# Tuning a minibinder against an ACB domain-containing protein

The target is an ACB domain-containing protein from Clavicipitaceae, or possibly one domain of it.

Target sequence: MPAKPFTPTDNEAFNQAVAAANKFSDEGVQVSKDDQLRLYGLFKFSIGEEAPKGGLFDPTRRYMYDAYKKVVDEGKTVKEAQDEYVALVDKLKASGDKA

Starting binder sequence: SEEVERIIRELEELLEELFRRHARRLRRVGGSRELEDIYIRFAIIASQLADSAKVSVRKTGDASTARRVIRAINRINNRYTRRFRRAVRRKLRQ

All structures and effects on binding described here are computed predictions, not measurements.

## Variant 1: I40L and S56T

Relative to the starting binder, I40L with S56T, both in helix 2, is predicted to favor complex formation. Binder Leu40 keeps isoleucine's contacts with target Leu37 and Thr60 but trades Lys33 and Tyr63 for Gln36 and Met64. Leucine branches farther from the backbone, which may suit this patch. Binder Thr56 grazes target Phe6 and Thr7, and the binder shifts, bringing helix 1 against Phe6. Neither mutation can be credited alone, and both enter the working design.

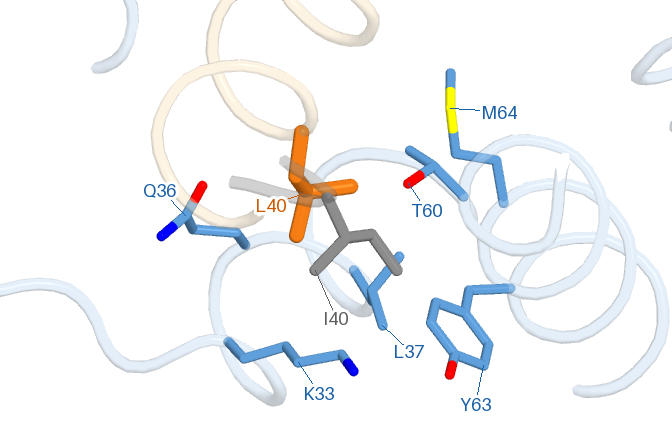
I40L, with the old side chain gray, the new one orange, and target Lys33, Gln36, Leu37, Thr60, Tyr63 and Met64 blue. Only one of the repeated predictions is pictured each time, with dashes for its possible hydrogen bonds; the text goes by what most predictions agree on, which may be fewer bonds.

## Variant 2: A53I

Should the binder carry A53I, its affinity is expected to fall. Binder Ala53, in helix 2, rests against target Phe6. Isoleucine loses that contact, and binder Ile7 and Leu14 also leave the ring. The small methyl group probably leaves room for Phe6 that a branched side chain takes away. Alanine stays.

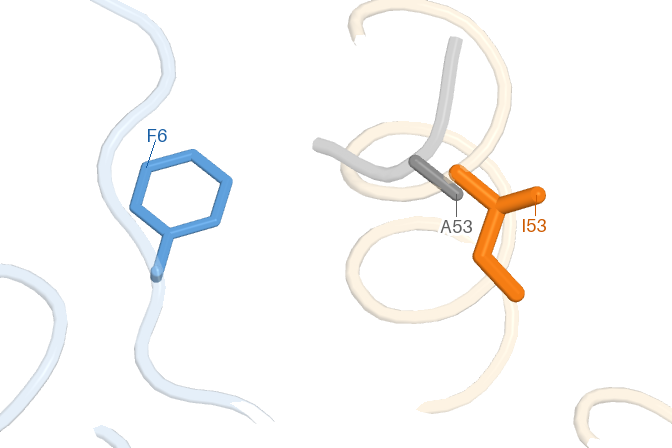
A53I beside target Phe6.

## Variant 3: D37S and K59P

With D37S and K59P, predicted binding weakens. Helix 2 loses a hydrogen bond from binder Asp37 to target Gln36 and a salt bridge from binder Lys59 to target Asp10. Proline may also distort the helix end, since neighboring Arg58 loses its salt bridge to target Glu49. The pair is dropped.

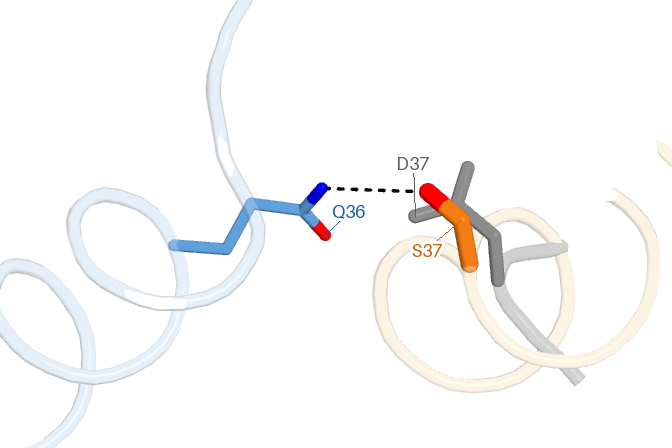
D37S beside target Gln36.

## Variant 4: V55I

If V55I is made, modelled binding is poorer. The longer helix 2 side chain keeps target Pro8 and also reaches Ile47, but binder Asp37 and Tyr39 lose their hydrogen bonds to target Gln36 and Asp58. The local gain seems to cost a better fit elsewhere, and valine is retained.

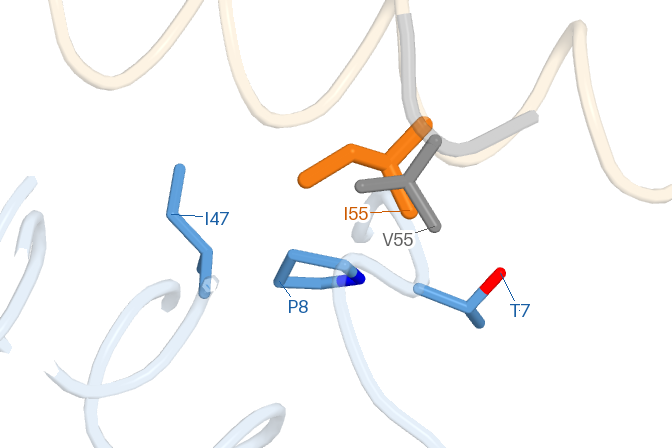
V55I with target Thr7, Pro8 and Ile47.

## Variant 5: E10L

Under E10L, computed affinity holds steady. Binder Glu10, in helix 1, only brushes target Ala3, Lys4 and Phe6, and leucine finds no lasting partner. The binder shifts, so that helix 1 leaves target Phe6 and meets Arg61 and Asp58. These exchanges may cancel out. The working design is unchanged.

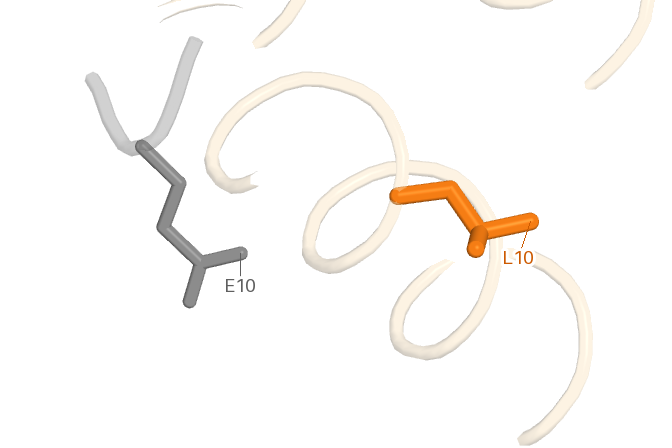
E10L, with the old binder laid onto the new pose and no target residue close enough to draw.

## Variant 6: E10D, L14R, Q48M and R85F

Relative to the working design, E10D, L14R, Q48M and R85F together are predicted to disfavor complex formation. Binder Met48 still lies against target Phe43 but lacks the amide that bonded to Asn22. In helix 3, binder Phe85 gives up arginine's salt bridge to target Asp58. Binder Asp10 stays peripheral, and a new hydrogen bond from Arg14 to the backbone of target Lys4 apparently cannot compensate. None is kept.

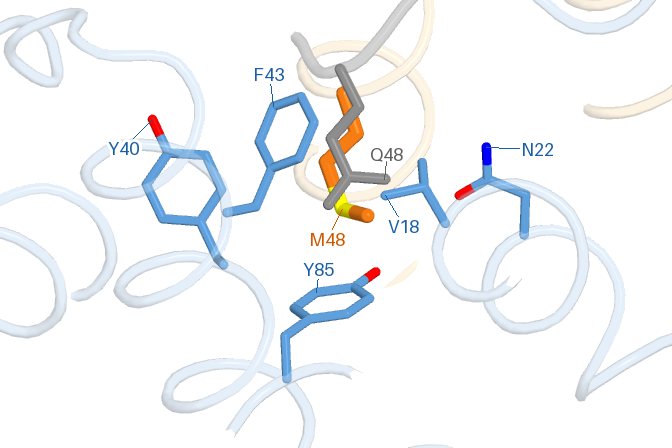
Q48M with target Val18, Asn22, Tyr40, Phe43 and Tyr85.

## Variant 7: E10A, R41E, T56N and R85L

Should the binder carry E10A, R41E, T56N and R85L, its affinity is expected to stay level. Binder Ala10 and Asn56 settle against target Phe6, and Asn56 bonds to the backbone of target Thr7. Binder Glu41 remains as loosely engaged as the arginine it replaces. The gains may offset the salt bridge lost between binder position 85 and target Asp58. The set is not adopted.

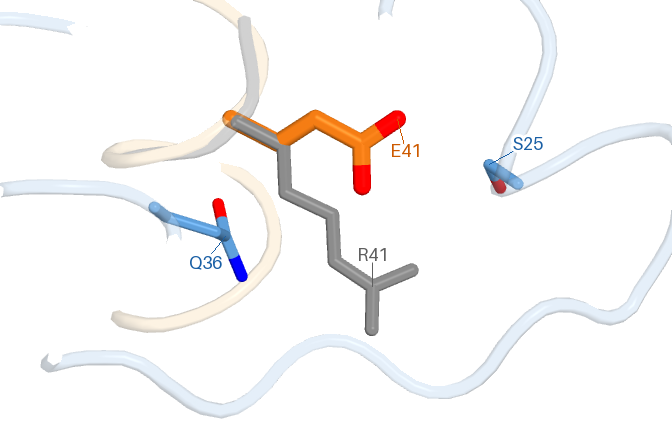
R41E with target Ser25 and Gln36.

## Variant 8: D37L

With D37L, predicted binding holds steady. Binder position 37 exchanges a hydrogen bond to target Gln36 for contact with target Lys33, whose long hydrocarbon stem can suit leucine. The trade looks even, suggesting that this hydrogen bond is replaceable. The working design keeps aspartate.

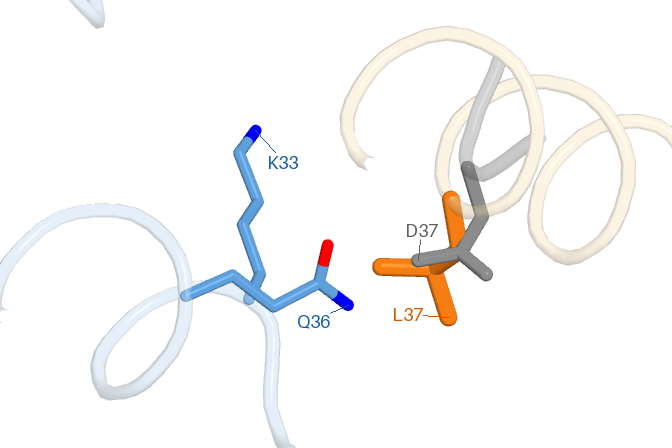
D37L with target Lys33 and Gln36.

## Variant 9: S52T and R85A

If S52T and R85A are made, binding is predicted to be poorer. Binder Thr52 meets target Phe6 and Pro8 just as serine does, while binder Ala85 loses the salt bridge to target Asp58. That loss is tolerated in variant 7, so crowding by threonine's extra methyl may also contribute. Both are set aside.

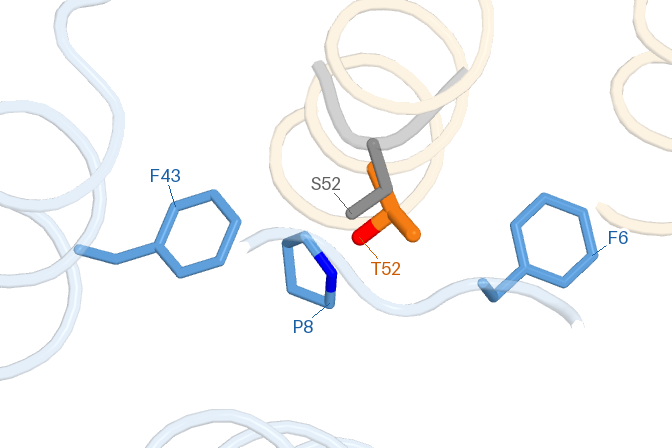
S52T with target Phe6, Pro8 and Phe43.

## Variant 10: S47P and S52D

Under S47P and S52D, computed affinity drops sharply. No reliable binding arrangement emerges, so there are no new contacts to interpret. Proline in the middle of helix 2 probably disrupts its backbone hydrogen bonds, while binder Asp52 would place a charge against the target's nonpolar Phe6 and Pro8. Either could be responsible, and both serines stay.

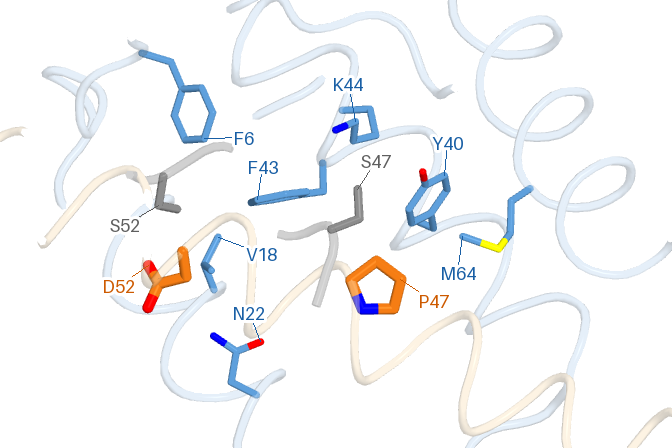
S52D and S47P with target Phe6, Val18, Asn22, Tyr40, Phe43, Lys44 and Met64.

## Variant 11: I45N, S52M, N77D and R85N

Relative to the working design, I45N, S52M, N77D and R85N leave predicted complex formation about the same. Binder Met52 reaches a hydrophobic cluster of target Phe6, Val18 and Phe43 as the binder shifts, so a larger residue can fit here. Binder positions 45, 77 and 85 lose touch with target Asn22, Arg61 and Asp58, respectively, perhaps cancelling any benefit. Nothing is carried forward.

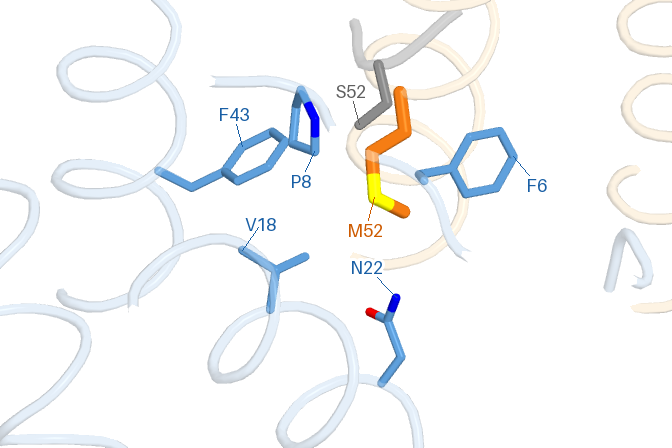
S52M with target Phe6, Pro8, Val18, Asn22 and Phe43.

## Variant 12: R25T, D51H, K54H and K59S

Should the binder carry R25T, D51H, K54H and K59S, its affinity is expected to fall steeply. Binder Arg25, Asp51 and Lys59 form salt bridges with target Asp26, Lys44 and Asp10, respectively, and all are lost as the binder moves. Binder His51 manages a hydrogen bond to target Lys44, while binder His54 has no stable partner. Removing so many complementary charges together plausibly explains the drop. The set is discarded.

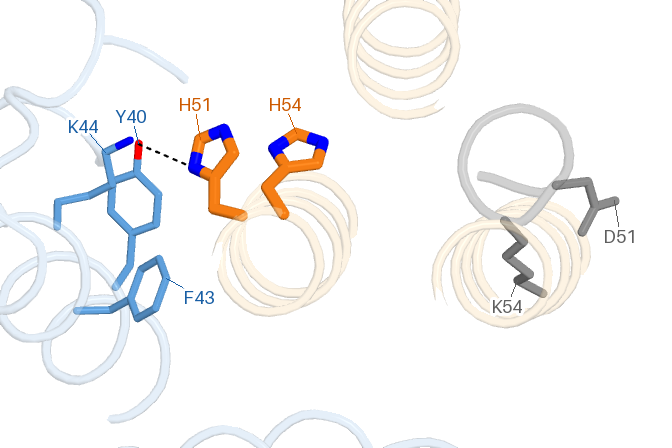
D51H and K54H with target Tyr40, Phe43 and Lys44, the old binder laid onto the new pose.

## Variant 13: L40Y

With L40Y, modelled binding weakens greatly. Binder Leu40 nestles among target Gln36, Leu37, Thr60 and Met64. Of these, tyrosine keeps only Thr60, turning instead to target Lys33 and Tyr63. The binder shifts, and its Tyr39 loses the hydrogen bond to target Asp58. As a lone mutation, this is good evidence that a bulky ring with a polar tip suits the site poorly. Leucine stays.

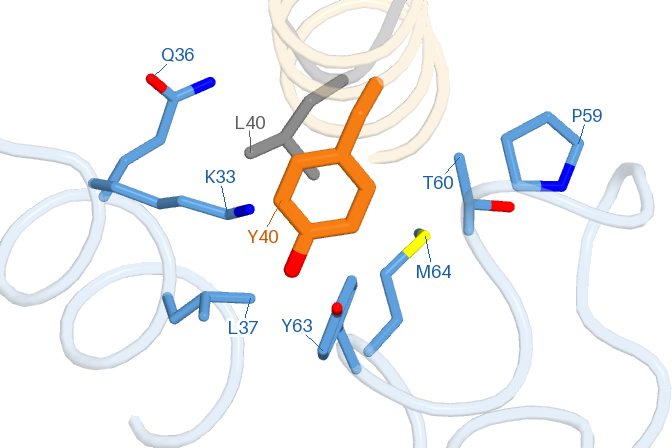
L40Y with target Lys33, Gln36, Leu37, Pro59, Thr60, Tyr63 and Met64.

## Variant 14: L40F, I44V, S47N and R85I

If L40F, I44V, S47N and R85I are made, binding is expected to be poorer. Binder Phe40 loses target Thr60 and Met64, and binder Ile85 loses target Asp58. Binder Val44 and Asn47 pick up target Met64, with Asn47 also bonding to target Tyr40. The result fits a dislike of rings at binder position 40, although the cause is not isolated. All four are dropped.

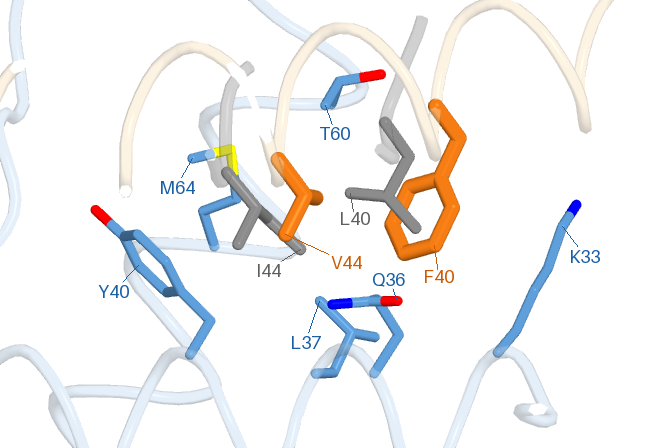
L40F and I44V with target Lys33, Gln36, Leu37, Tyr40, Thr60 and Met64.

## Variant 15: L49I

Under L49I, predicted affinity goes up. Either side chain at this helix 2 position only skims target Phe6. Elsewhere, binder Arg25 and Asp51 gain packing against target Ser25 and Glu49, but the contacts do not clearly explain the improvement. Ile49 joins the working design.

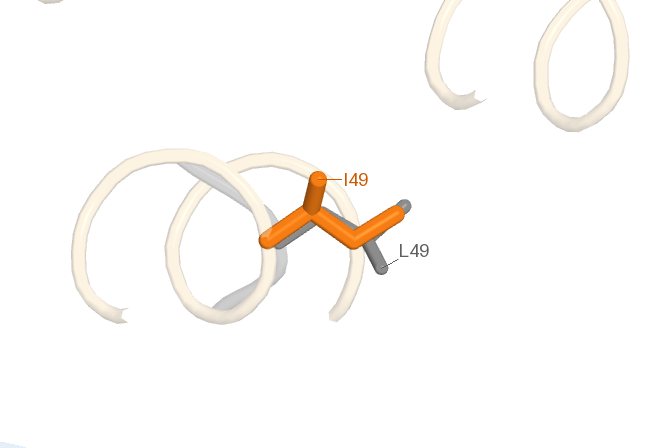
L49I, with no target residue close enough to draw.

## Variant 16: D37L, T65I, V69A and R86A

Relative to the working design, D37L, T65I, V69A and R86A are predicted to favor complex formation. Binder Leu37 again trades target Gln36 for Lys33. In helix 3, two previously unengaged positions approach target Phe6: binder Ile65 presses against it and Ala69 grazes it. Binder position 86 remains out of contact.

The binder also shifts, with helix 1 leaving target Phe6 for Arg61 and the backbone of Phe57. A similar move is neutral in variant 5, as is D37L alone, so new nonpolar cover for target Phe6 is a plausible but unproven explanation. All four mutations enter the working design.

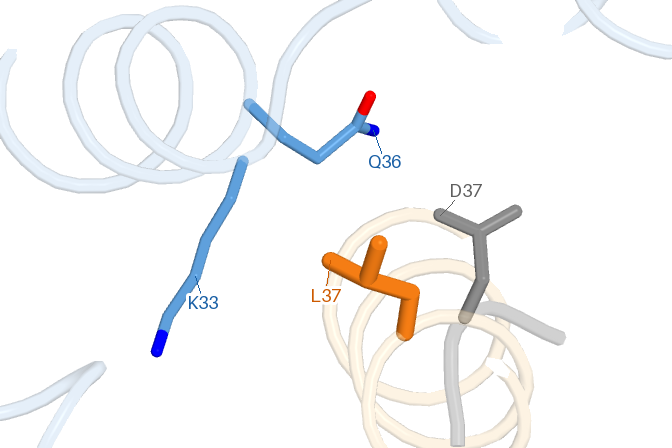
D37L beside target Lys33 and Gln36.

## Variant 17: Y39R, R41D, S47Y and I49N

Should the binder carry Y39R, R41D, S47Y and I49N, its affinity is expected to fall. Binder Arg39 and Asp41 form salt bridges with target Asp58 and Lys33, but at the expense of tyrosine's packing and the hydrogen bond from binder Arg41 to the backbone of target Val31. Binder Tyr47 reaches target Arg61 and Met64, possibly displacing binder Ile44 from the latter, while binder Asn49 stays marginal. The new charge pairs apparently do not repay the lost fit, and none of the mutations is kept.

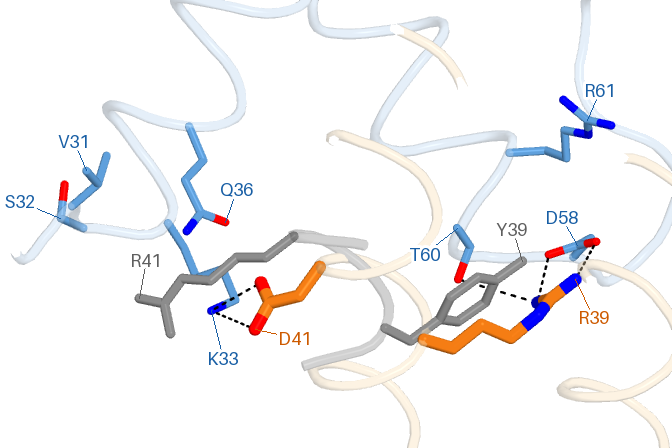
Y39R and R41D with target Val31, Ser32, Lys33, Gln36, Asp58, Thr60 and Arg61.

## Variant 18: A72E

With A72E, computed binding holds steady. Neither alanine nor glutamate at this helix 3 position makes lasting contact with the target, which probably explains why the charge is tolerated. Binder Ile49 and Arg68 gain contact with target Phe6 without evident benefit. Alanine is retained.

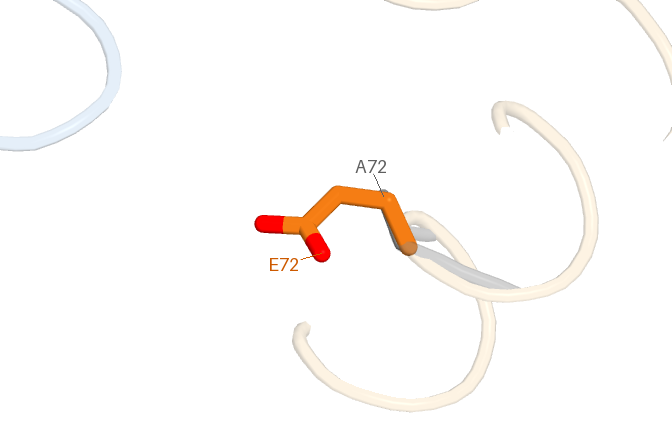
A72E, with no target residue near enough to draw.

## Variant 19: E16Q, A23G, A53G and R79K

If E16Q, A23G, A53G and R79K are made, binding is predicted to be far poorer. Binder Gln16 and Lys79 lose the salt bridges to target Arg61 and Asp26, even though lysine preserves the positive charge. Binder Gly23 and Gly53 draw back from target Asp58 and Phe6, and the binder shifts. Glycine's flexibility may also destabilize helices 1 and 2. The set is rejected.

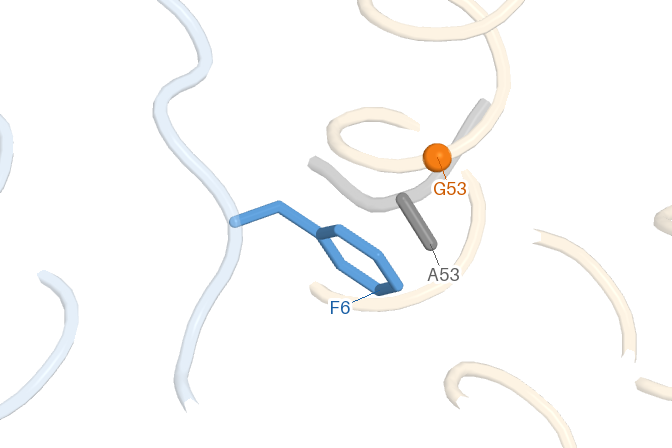
A53G beside target Phe6.

## What the target wants from a binder

The best design is variant 16, which carries D37L, I40L, L49I, S56T, T65I, V69A and R86A and is predicted to bind far better than the starting binder.

Final sequence: SEEVERIIRELEELLEELFRRHARRLRRVGGSRELELIYLRFAIIASQIADSAKVTVRKTGDASIARRAIRAINRINNRYTRRFRAAVRRKLRQ

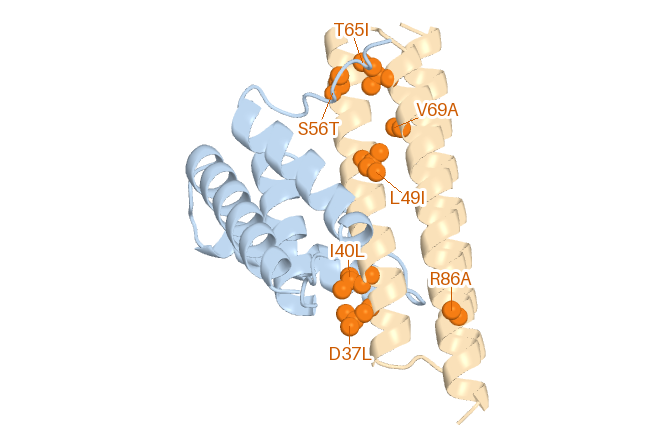
The final complex, with the target pale blue, the binder pale orange and side chains that differ from the start as orange spheres.

The predictions favor an interface carried by helix 2, with aliphatic binder Leu40 and Ile44 against target Leu37 and Met64. A second nonpolar site, target Phe6 and Pro8, is met by compact binder Ser52, Ala53, Val55 and Thr56, joined by Ile65 from helix 3. Isoleucine is preferred to leucine at binder position 49, for unclear reasons.

Around this packing, the favored design supplies matched polar partners. Binder Tyr39 and Gln48 hydrogen-bond to target Asp58 and Asn22, while binder Glu16, Asp51 and Arg79 pair with target Arg61, Lys44 and Asp26. These positions change only alongside others, so their individual worth is uncertain.

The predictions argue against aromatic rings at binder position 40 and isoleucine at 53 or 55. With less certainty, they also disfavor a negative charge at 52, proline or glycine within the helices, and removing several salt bridges at once. An added contact is most promising when the surrounding fit survives it.